A tyrosine sits on a surface loop of an F5/8 type C domain-containing protein from Mytilus, offering a partner both an aromatic face and a hydroxyl. This protein is the target, and its starting partner is a 94-residue minibinder.

Target sequence: METGEVNIALSMTATQSSQFENPSTYGAMFATDGLVPEIQYGYQCTHTGGELTPWLSIDLQNTFKIKKVVLVNRQDGNGERLHDVEVRAGQDGASFSGICGTFEGPGLTGQIVAILCQENTIGRFVRAQILMGRYPEYLSLCEMEVYT

Starting binder: MSLEPKSFESFDEYLDHMIERFARFAEENPPTLRPAEVYVDFLADFPLSDEDKRRFLDAFPDDVLEAMLEYAREERMEEDYEFVARYIAERRAR

Structure prediction before any mutation:
Amino acid sequence: METGEVNIALSMTATQSSQFENPSTYGAMFATDGLVPEIQYGYQCTHTGGELTPWLSIDLQNTFKIKKVVLVNRQDGNGERLHDVEVRAGQDGASFSGICGTFEGPGLTGQIVAILCQENTIGRFVRAQILMGRYPEYLSLCEMEVYT
Amino acid sequence: MSLEPKSFESFDEYLDHMIERFARFAEENPPTLRPAEVYVDFLADFPLSDEDKRRFLDAFPDDVLEAMLEYAREERMEEDYEFVARYIAERRAR
């Protein structure tokens, strides 16, 4: 990208609904550490445990009008686990009334998914969540970027 | 519009939904190795019965099935390779 778009999620606190194995390997912090496959080696990815509607949330620290969210899918296989994803914005980390958009999927391994938010998507917190509630799902992202 | 998590009354309903989703994805993508990874990984990831695996594979045209076979071979996924190969042979026989 030739423009100077600024990822406002960089270095922000991320949380996820559950933790697969150890946070040192799959912690939520890897969604916002700025390490992606296209830029450098040493990237790691988040990974929830098996859940019906797993999620990852980022605290942007301030309220923003959000225009685009980018999801960087896992690189090691199982990219198809990224499907039926909804992205929302909220004010308090628990209620997410601001609809940004969705990604139907299934995702390709290594896919970079750009979601253009609906007009007036406003919030301090941004959440990606898989909206399938019957069979355990896993949410794994190597980065989640937020642009205004 | 607010979206709610989907709720399925049974695994069969969930599988039907996923089959429809993957069939649509296959229609929108070329029958090559990268999309085929998606189908093979799904097939391998769930503890599907042989009947359910066949229901899933029924959704794909021959060129997609061949790409799946090639992917499974290249990734040395022996059980998945053998299953897909057998399915293709059975489908072509009748």

The binder's first helix runs from that tyrosine, target Tyr135, past target Met132 to target Pro106 and Leu108. Its second helix passes target Glu80 and Arg81. No binder here has been made or assayed, so all structures and binding effects are predictions. Each mutant alters the binder and is compared with the baseline, the best design so far.

## Positions 25 and 34

With phenylalanine 25 to tyrosine and arginine 34 to tryptophan installed, the binder is predicted to be far inferior. In the baseline both residues lean on target Leu108, and Arg34 hydrogen-bonds to the target backbone at Thr109. Added bulk may crowd this patch, but the mutant has no reliable pose to inspect.

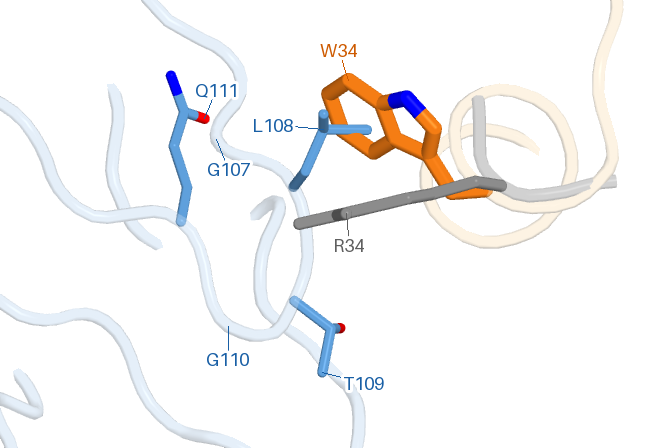
Arginine 34 to tryptophan, overlaid on the baseline pose near target Leu108 and Thr109, with the old side chain gray, the new orange and the target blue. Only one of the repeated predictions is pictured each time, with dashes for its possible hydrogen bonds; the text follows the consensus of the predictions, so the two can differ.

## Position 10

Serine 10 to arginine leaves predicted affinity about level. Ser10 only grazes target Arg134, and the arginine finds no lasting partner, suggesting a peripheral position. The baseline stays.

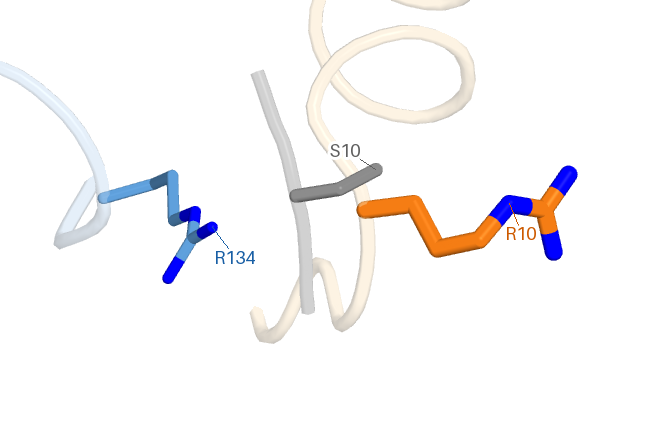
Serine 10 to arginine, beside target Arg134.

## Positions 10 and 18

Serine 10 to aspartate with methionine 18 to serine seems not to matter for modelled binding. Neither new residue holds a steady contact. Met18's contact with target His83 disappears, but binder Arg21 now engages that histidine, perhaps compensating. Neither mutation is kept.

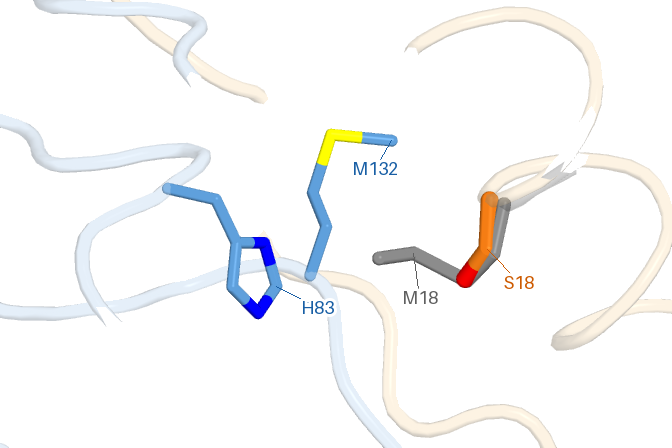
Methionine 18 to serine, near target His83 and Met132.

## Positions 3 and 11

The predicted effect of leucine 3 to phenylalanine with phenylalanine 11 to aspartate is positive. Leu3, on the binder's opening loop, touches target Glu86 and Thr102; the broader ring spans target Glu86, Arg88, Ile99 and Leu131. In the first helix, Asp11 replaces packing against target Tyr135 with a hydrogen bond to it and a salt bridge to target Arg134. Either change could supply the gain, and both enter the baseline.

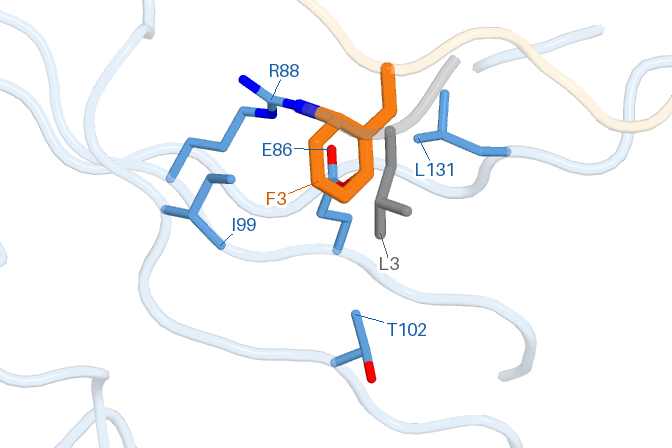
Leucine 3 to phenylalanine, among target Glu86, Arg88, Ile99, Thr102 and Leu131.

## Position 8

With phenylalanine 8 to glutamine, the binder is expected to be far weaker, and its placement becomes uncertain. The loop residue Phe8 rests against target Met132 and Arg134, and its backbone hydrogen-bonds to the latter. A flexible, polar amide probably cannot replace the ring's broad surface.

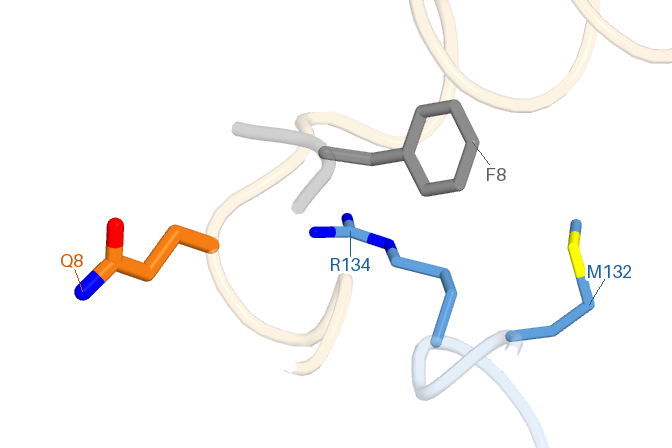
Phenylalanine 8 to glutamine, overlaid on the baseline pose by target Met132 and Arg134.

## Positions 14, 22 and 45

Tyrosine 14 to phenylalanine, phenylalanine 22 to isoleucine and aspartate 45 to asparagine sharply worsen predicted affinity. No dependable complex emerges. The mutant removes a hydroxyl near target Tyr135, a ring against target Pro106 and a negative charge near target Glu80. The last might have eased repulsion, but the separate effects cannot be untangled.

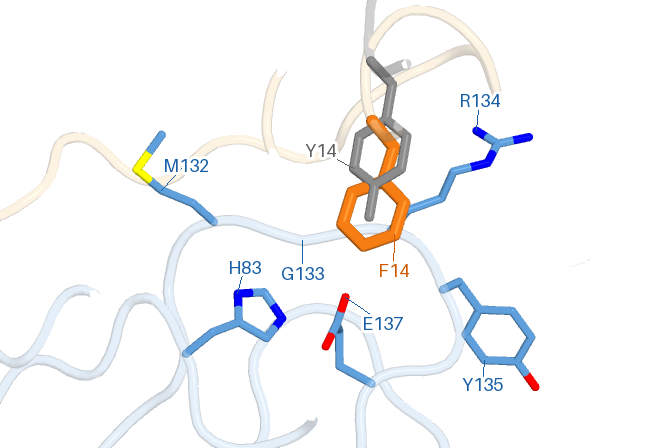
Tyrosine 14 to phenylalanine, near target Met132, Arg134, Tyr135 and Glu137.

## Positions 8 and 11

Phenylalanine 8 to tryptophan with aspartate 11 to serine seems to hurt modelled binding badly, leaving the pose unresolved. Both original residues engage target Arg134. Tryptophan may be too large for the space, and serine cannot form a salt bridge; either could be responsible.

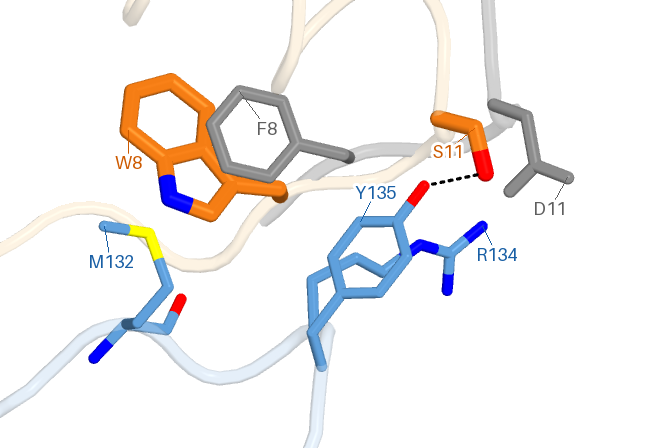
Phenylalanine 8 to tryptophan and aspartate 11 to serine, by target Met132, Arg134 and Tyr135.

## Positions 9 and 46

The computed effect of glutamate 9 to tyrosine with phenylalanine 46 to tyrosine is neutral. Position 9 merely brushes target Arg134 either way. Tyr46 exchanges packing against target Tyr135 for hydrogen bonds to target His83 and Glu137, apparently an even trade. The baseline is unchanged.

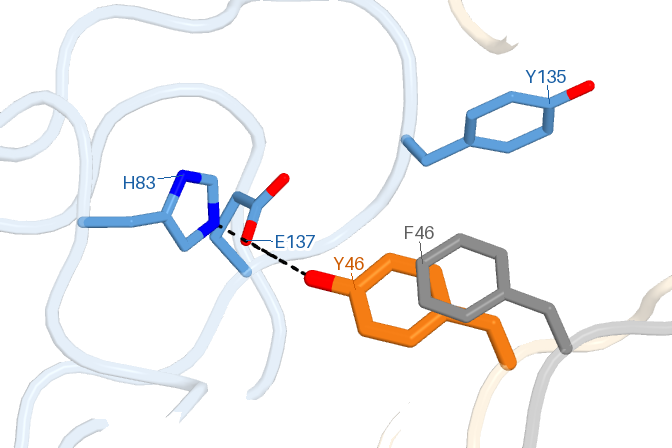
Phenylalanine 46 to tyrosine, near target His83, Tyr135 and Glu137.

## Position 11

With aspartate 11 to asparagine, the binder is predicted to be much poorer and has no trustworthy pose. Asparagine keeps the shape but drops the charge, which suggests that this baseline depends on the salt bridge to target Arg134.

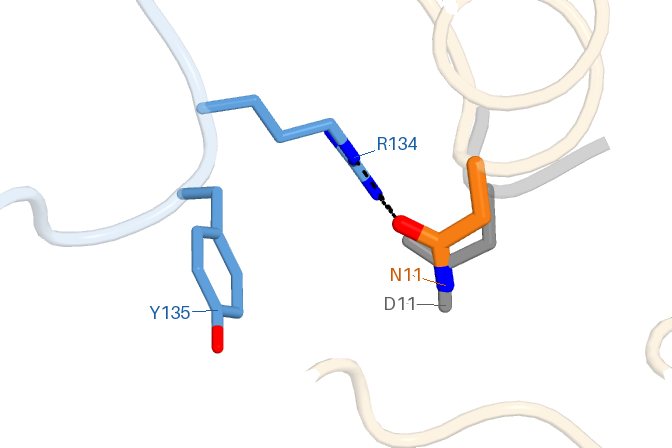
Aspartate 11 to asparagine, beside target Arg134 and Tyr135.

## Position 46

Phenylalanine 46 to arginine greatly improves predicted affinity. This loop position gives up its contact with target Tyr135 and forms a salt bridge with target Glu80. A positive charge plausibly suits a region where binder Asp45 lies close to that same acid. Binder Tyr14 also regains a hydrogen bond to target Glu137, and binder His17 gains one to target Asp84. Arg46 joins the baseline.

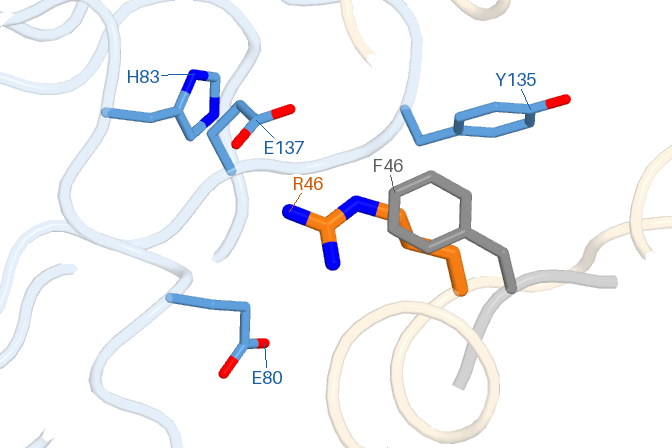
Phenylalanine 46 to arginine, among target Glu80, His83, Tyr135 and Glu137.

## Positions 17 and 25

Histidine 17 to tyrosine with phenylalanine 25 to histidine appears very harmful to modelled binding. His17 lies against target Asp84 and Met132, while Phe25 covers target Pro106 and Leu108. A smaller, polar ring may suit that nonpolar pair poorly, though no credible pose is available to show it.

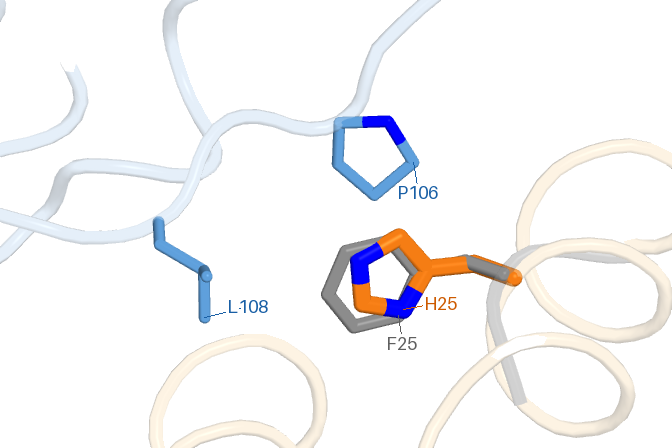
Phenylalanine 25 to histidine, overlaid on the baseline pose at target Pro106 and Leu108.

## Positions 17, 18 and 38

The predicted effect of histidine 17 to tyrosine, methionine 18 to arginine and valine 38 to alanine is favorable. Tyr17 preserves the hydrogen bond to target Asp84 and the contact with target Met132, and Arg18 still meets target His83. Ala38 loses most of valine's contact with target Glu80, Pro106 and Leu108. These contacts do not explain the gain, but all three mutations are carried forward. Tyr17's acceptance here casts suspicion on His25 in the preceding mutant.

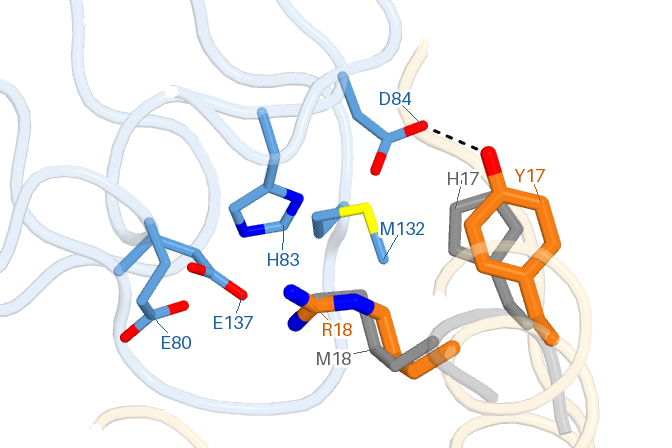
Histidine 17 to tyrosine and methionine 18 to arginine, near target His83, Asp84 and Met132.

## Positions 8, 18 and 25

With phenylalanine 8 to tyrosine, arginine 18 to leucine and phenylalanine 25 to glutamine, the binder is expected to be far inferior. It finds no convincing placement. Contacts with target Met132, His83 and Pro106 are all put at risk together. Extra polarity at binder positions 8 and 25 is a plausible but unproven cause.

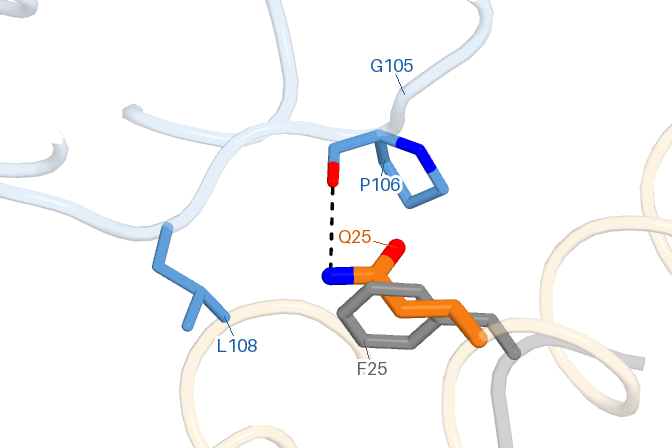
Phenylalanine 25 to glutamine, near target Pro106 and Leu108.

## Position 8 again

Phenylalanine 8 to aspartate lowers predicted affinity. Although target Arg134 offers an opposite charge, Asp8 makes no stable contact, and binder Phe3 loses its hold on target Glu86 and Arg88. As with glutamine, the result suggests that the ring helps seat the opening loop.

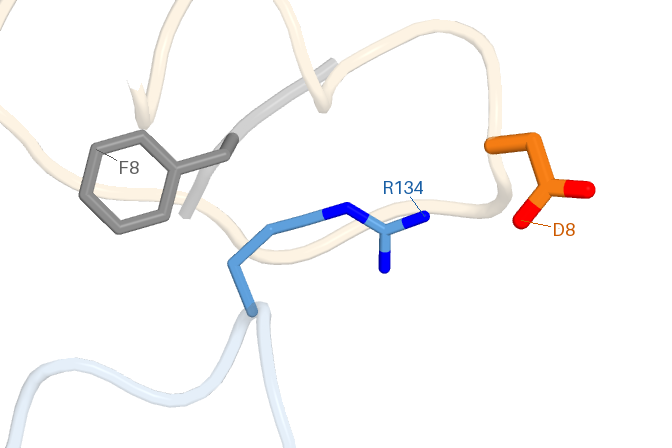
Phenylalanine 8 to aspartate beside target Arg134, with the old binder overlaid on the new pose.

## Positions 2, 6 and 14

Serine 2 to valine, lysine 6 to leucine and tyrosine 14 to isoleucine seem to weaken modelled binding. Position 2 remains marginal. Leu6 touches target Met132 but loses lysine's salt bridge to target Asp84 and the backbone hydrogen bonds to target Leu131 and Met132. Ile14 reaches only target Arg134, giving up target Met132, Tyr135 and Glu137. Either loss could account for the decline.

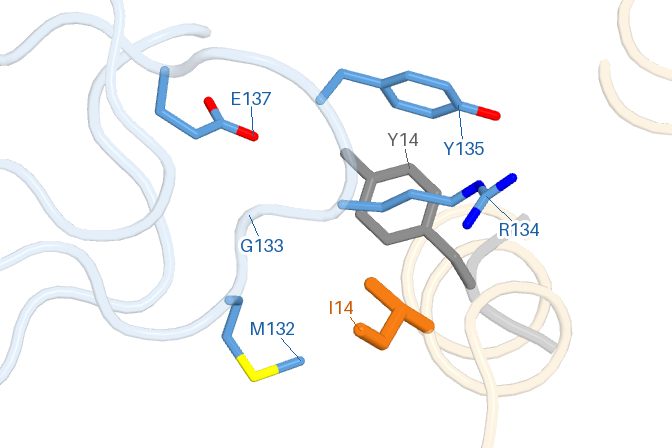
Tyrosine 14 to isoleucine, near target Met132, Arg134, Tyr135 and Glu137.

## Position 11 again

On the present baseline, the computed effect of aspartate 11 to asparagine is neutral, and aspartate stays. Asn11 loses the salt bridge to target Arg134 but keeps the hydrogen bond to target Tyr135. The same mutation was very costly earlier, so the changes adopted since may have made the bridge dispensable.

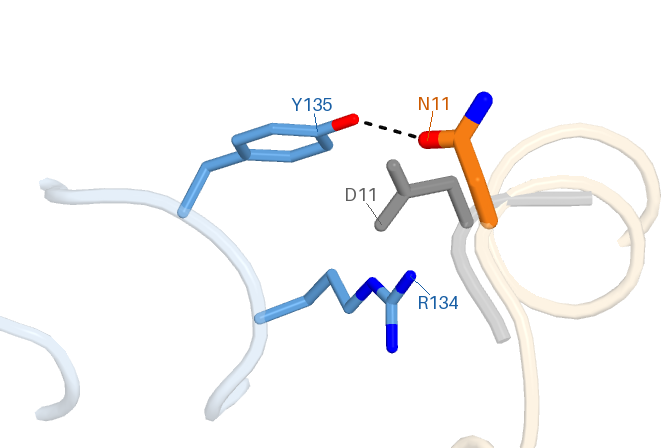
Aspartate 11 to asparagine, beside target Arg134 and Tyr135.

## Positions 3, 17 and 37

With phenylalanine 3 to leucine, tyrosine 17 to glycine and glutamate 37 to proline, predicted binding is far weaker and no pose is secure. The mutations shrink a broadly engaged ring and remove the side chains that hydrogen-bond to target Asp84 and Thr109. Glycine and proline may also destabilize their helices.

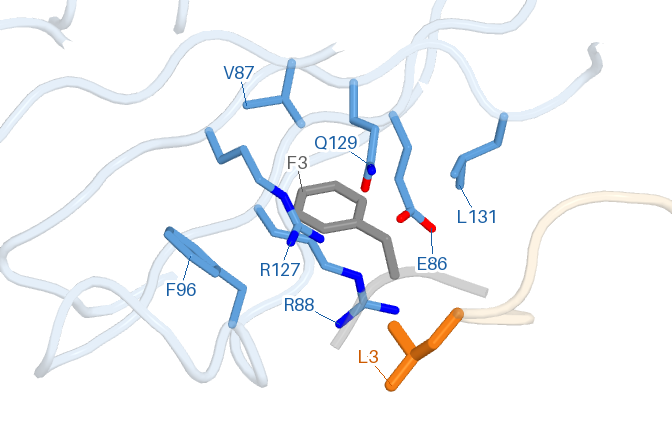
Phenylalanine 3 to leucine, among target Glu86, Arg88, Phe96, Arg127, Gln129 and Leu131.

## Positions 4, 25 and 45

Glutamate 4 to isoleucine, phenylalanine 25 to tyrosine and aspartate 45 to glutamate reduce predicted affinity. Position 4 still skims target Leu131, Tyr25 still covers target Pro106 and Leu108, and Glu45 keeps the salt bridge to target Arg81. Binder Phe3 slips from target Arg88, but otherwise the contacts offer little explanation.

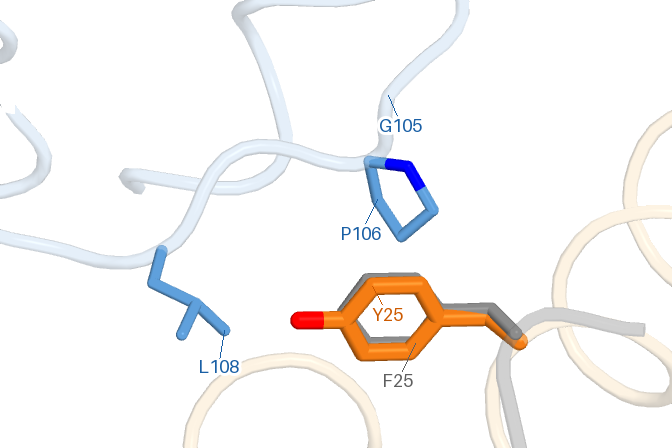
Phenylalanine 25 to tyrosine, against target Pro106 and Leu108.

## What the target favors

The best design carries Phe3, Asp11, Tyr17, Arg18, Ala38 and Arg46. It is predicted to bind far better than the starting binder, with a confidently modelled interface.

Final binder: MSFEPKSFESDDEYLDYRIERFARFAEENPPTLRPAEAYVDFLADRPLSDEDKRRFLDAFPDDVLEAMLEYAREERMEEDYEFVARYIAERRAR

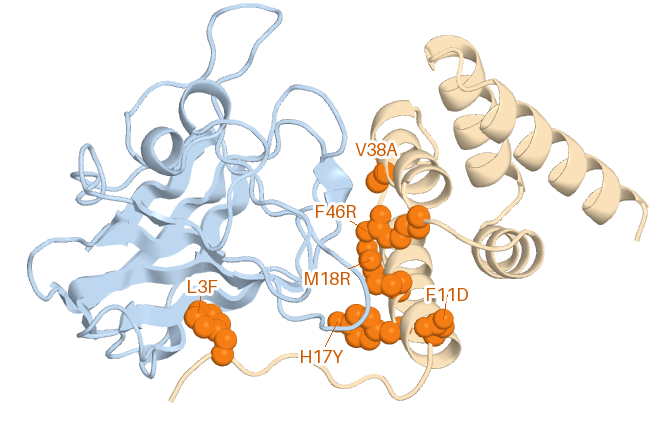
The final complex, with the target pale blue, the binder pale orange and the side chains that differ from the start as orange spheres.

The predictions favor aromatic rings along the binder's opening loop and first helix. Phe3 spreads over the target strands bearing Glu86, Arg88, Arg127 and Gln129. Phe8 and Tyr14 cover target Met132 and Arg134, Tyr17 meets target Asp84, and Phe22 and Phe25 lie against target Pro106.

They also favor complementary charge. The clearest single gain is arginine at binder position 46, which pairs with target Glu80 at first and with target Glu137 in the final design. Binder Lys6 pairs with target Asp84, and binder Asp11 with target Arg134, although that last charge matters less on the final baseline.

The changes to avoid are polar replacements for binder Phe8 and, less certainly, any replacement of Tyr14 or Phe25, which fare poorly but are only ever altered alongside other residues. At binder positions 9 and 10, on the rim of the interface, the substitutions tried offer no predicted benefit.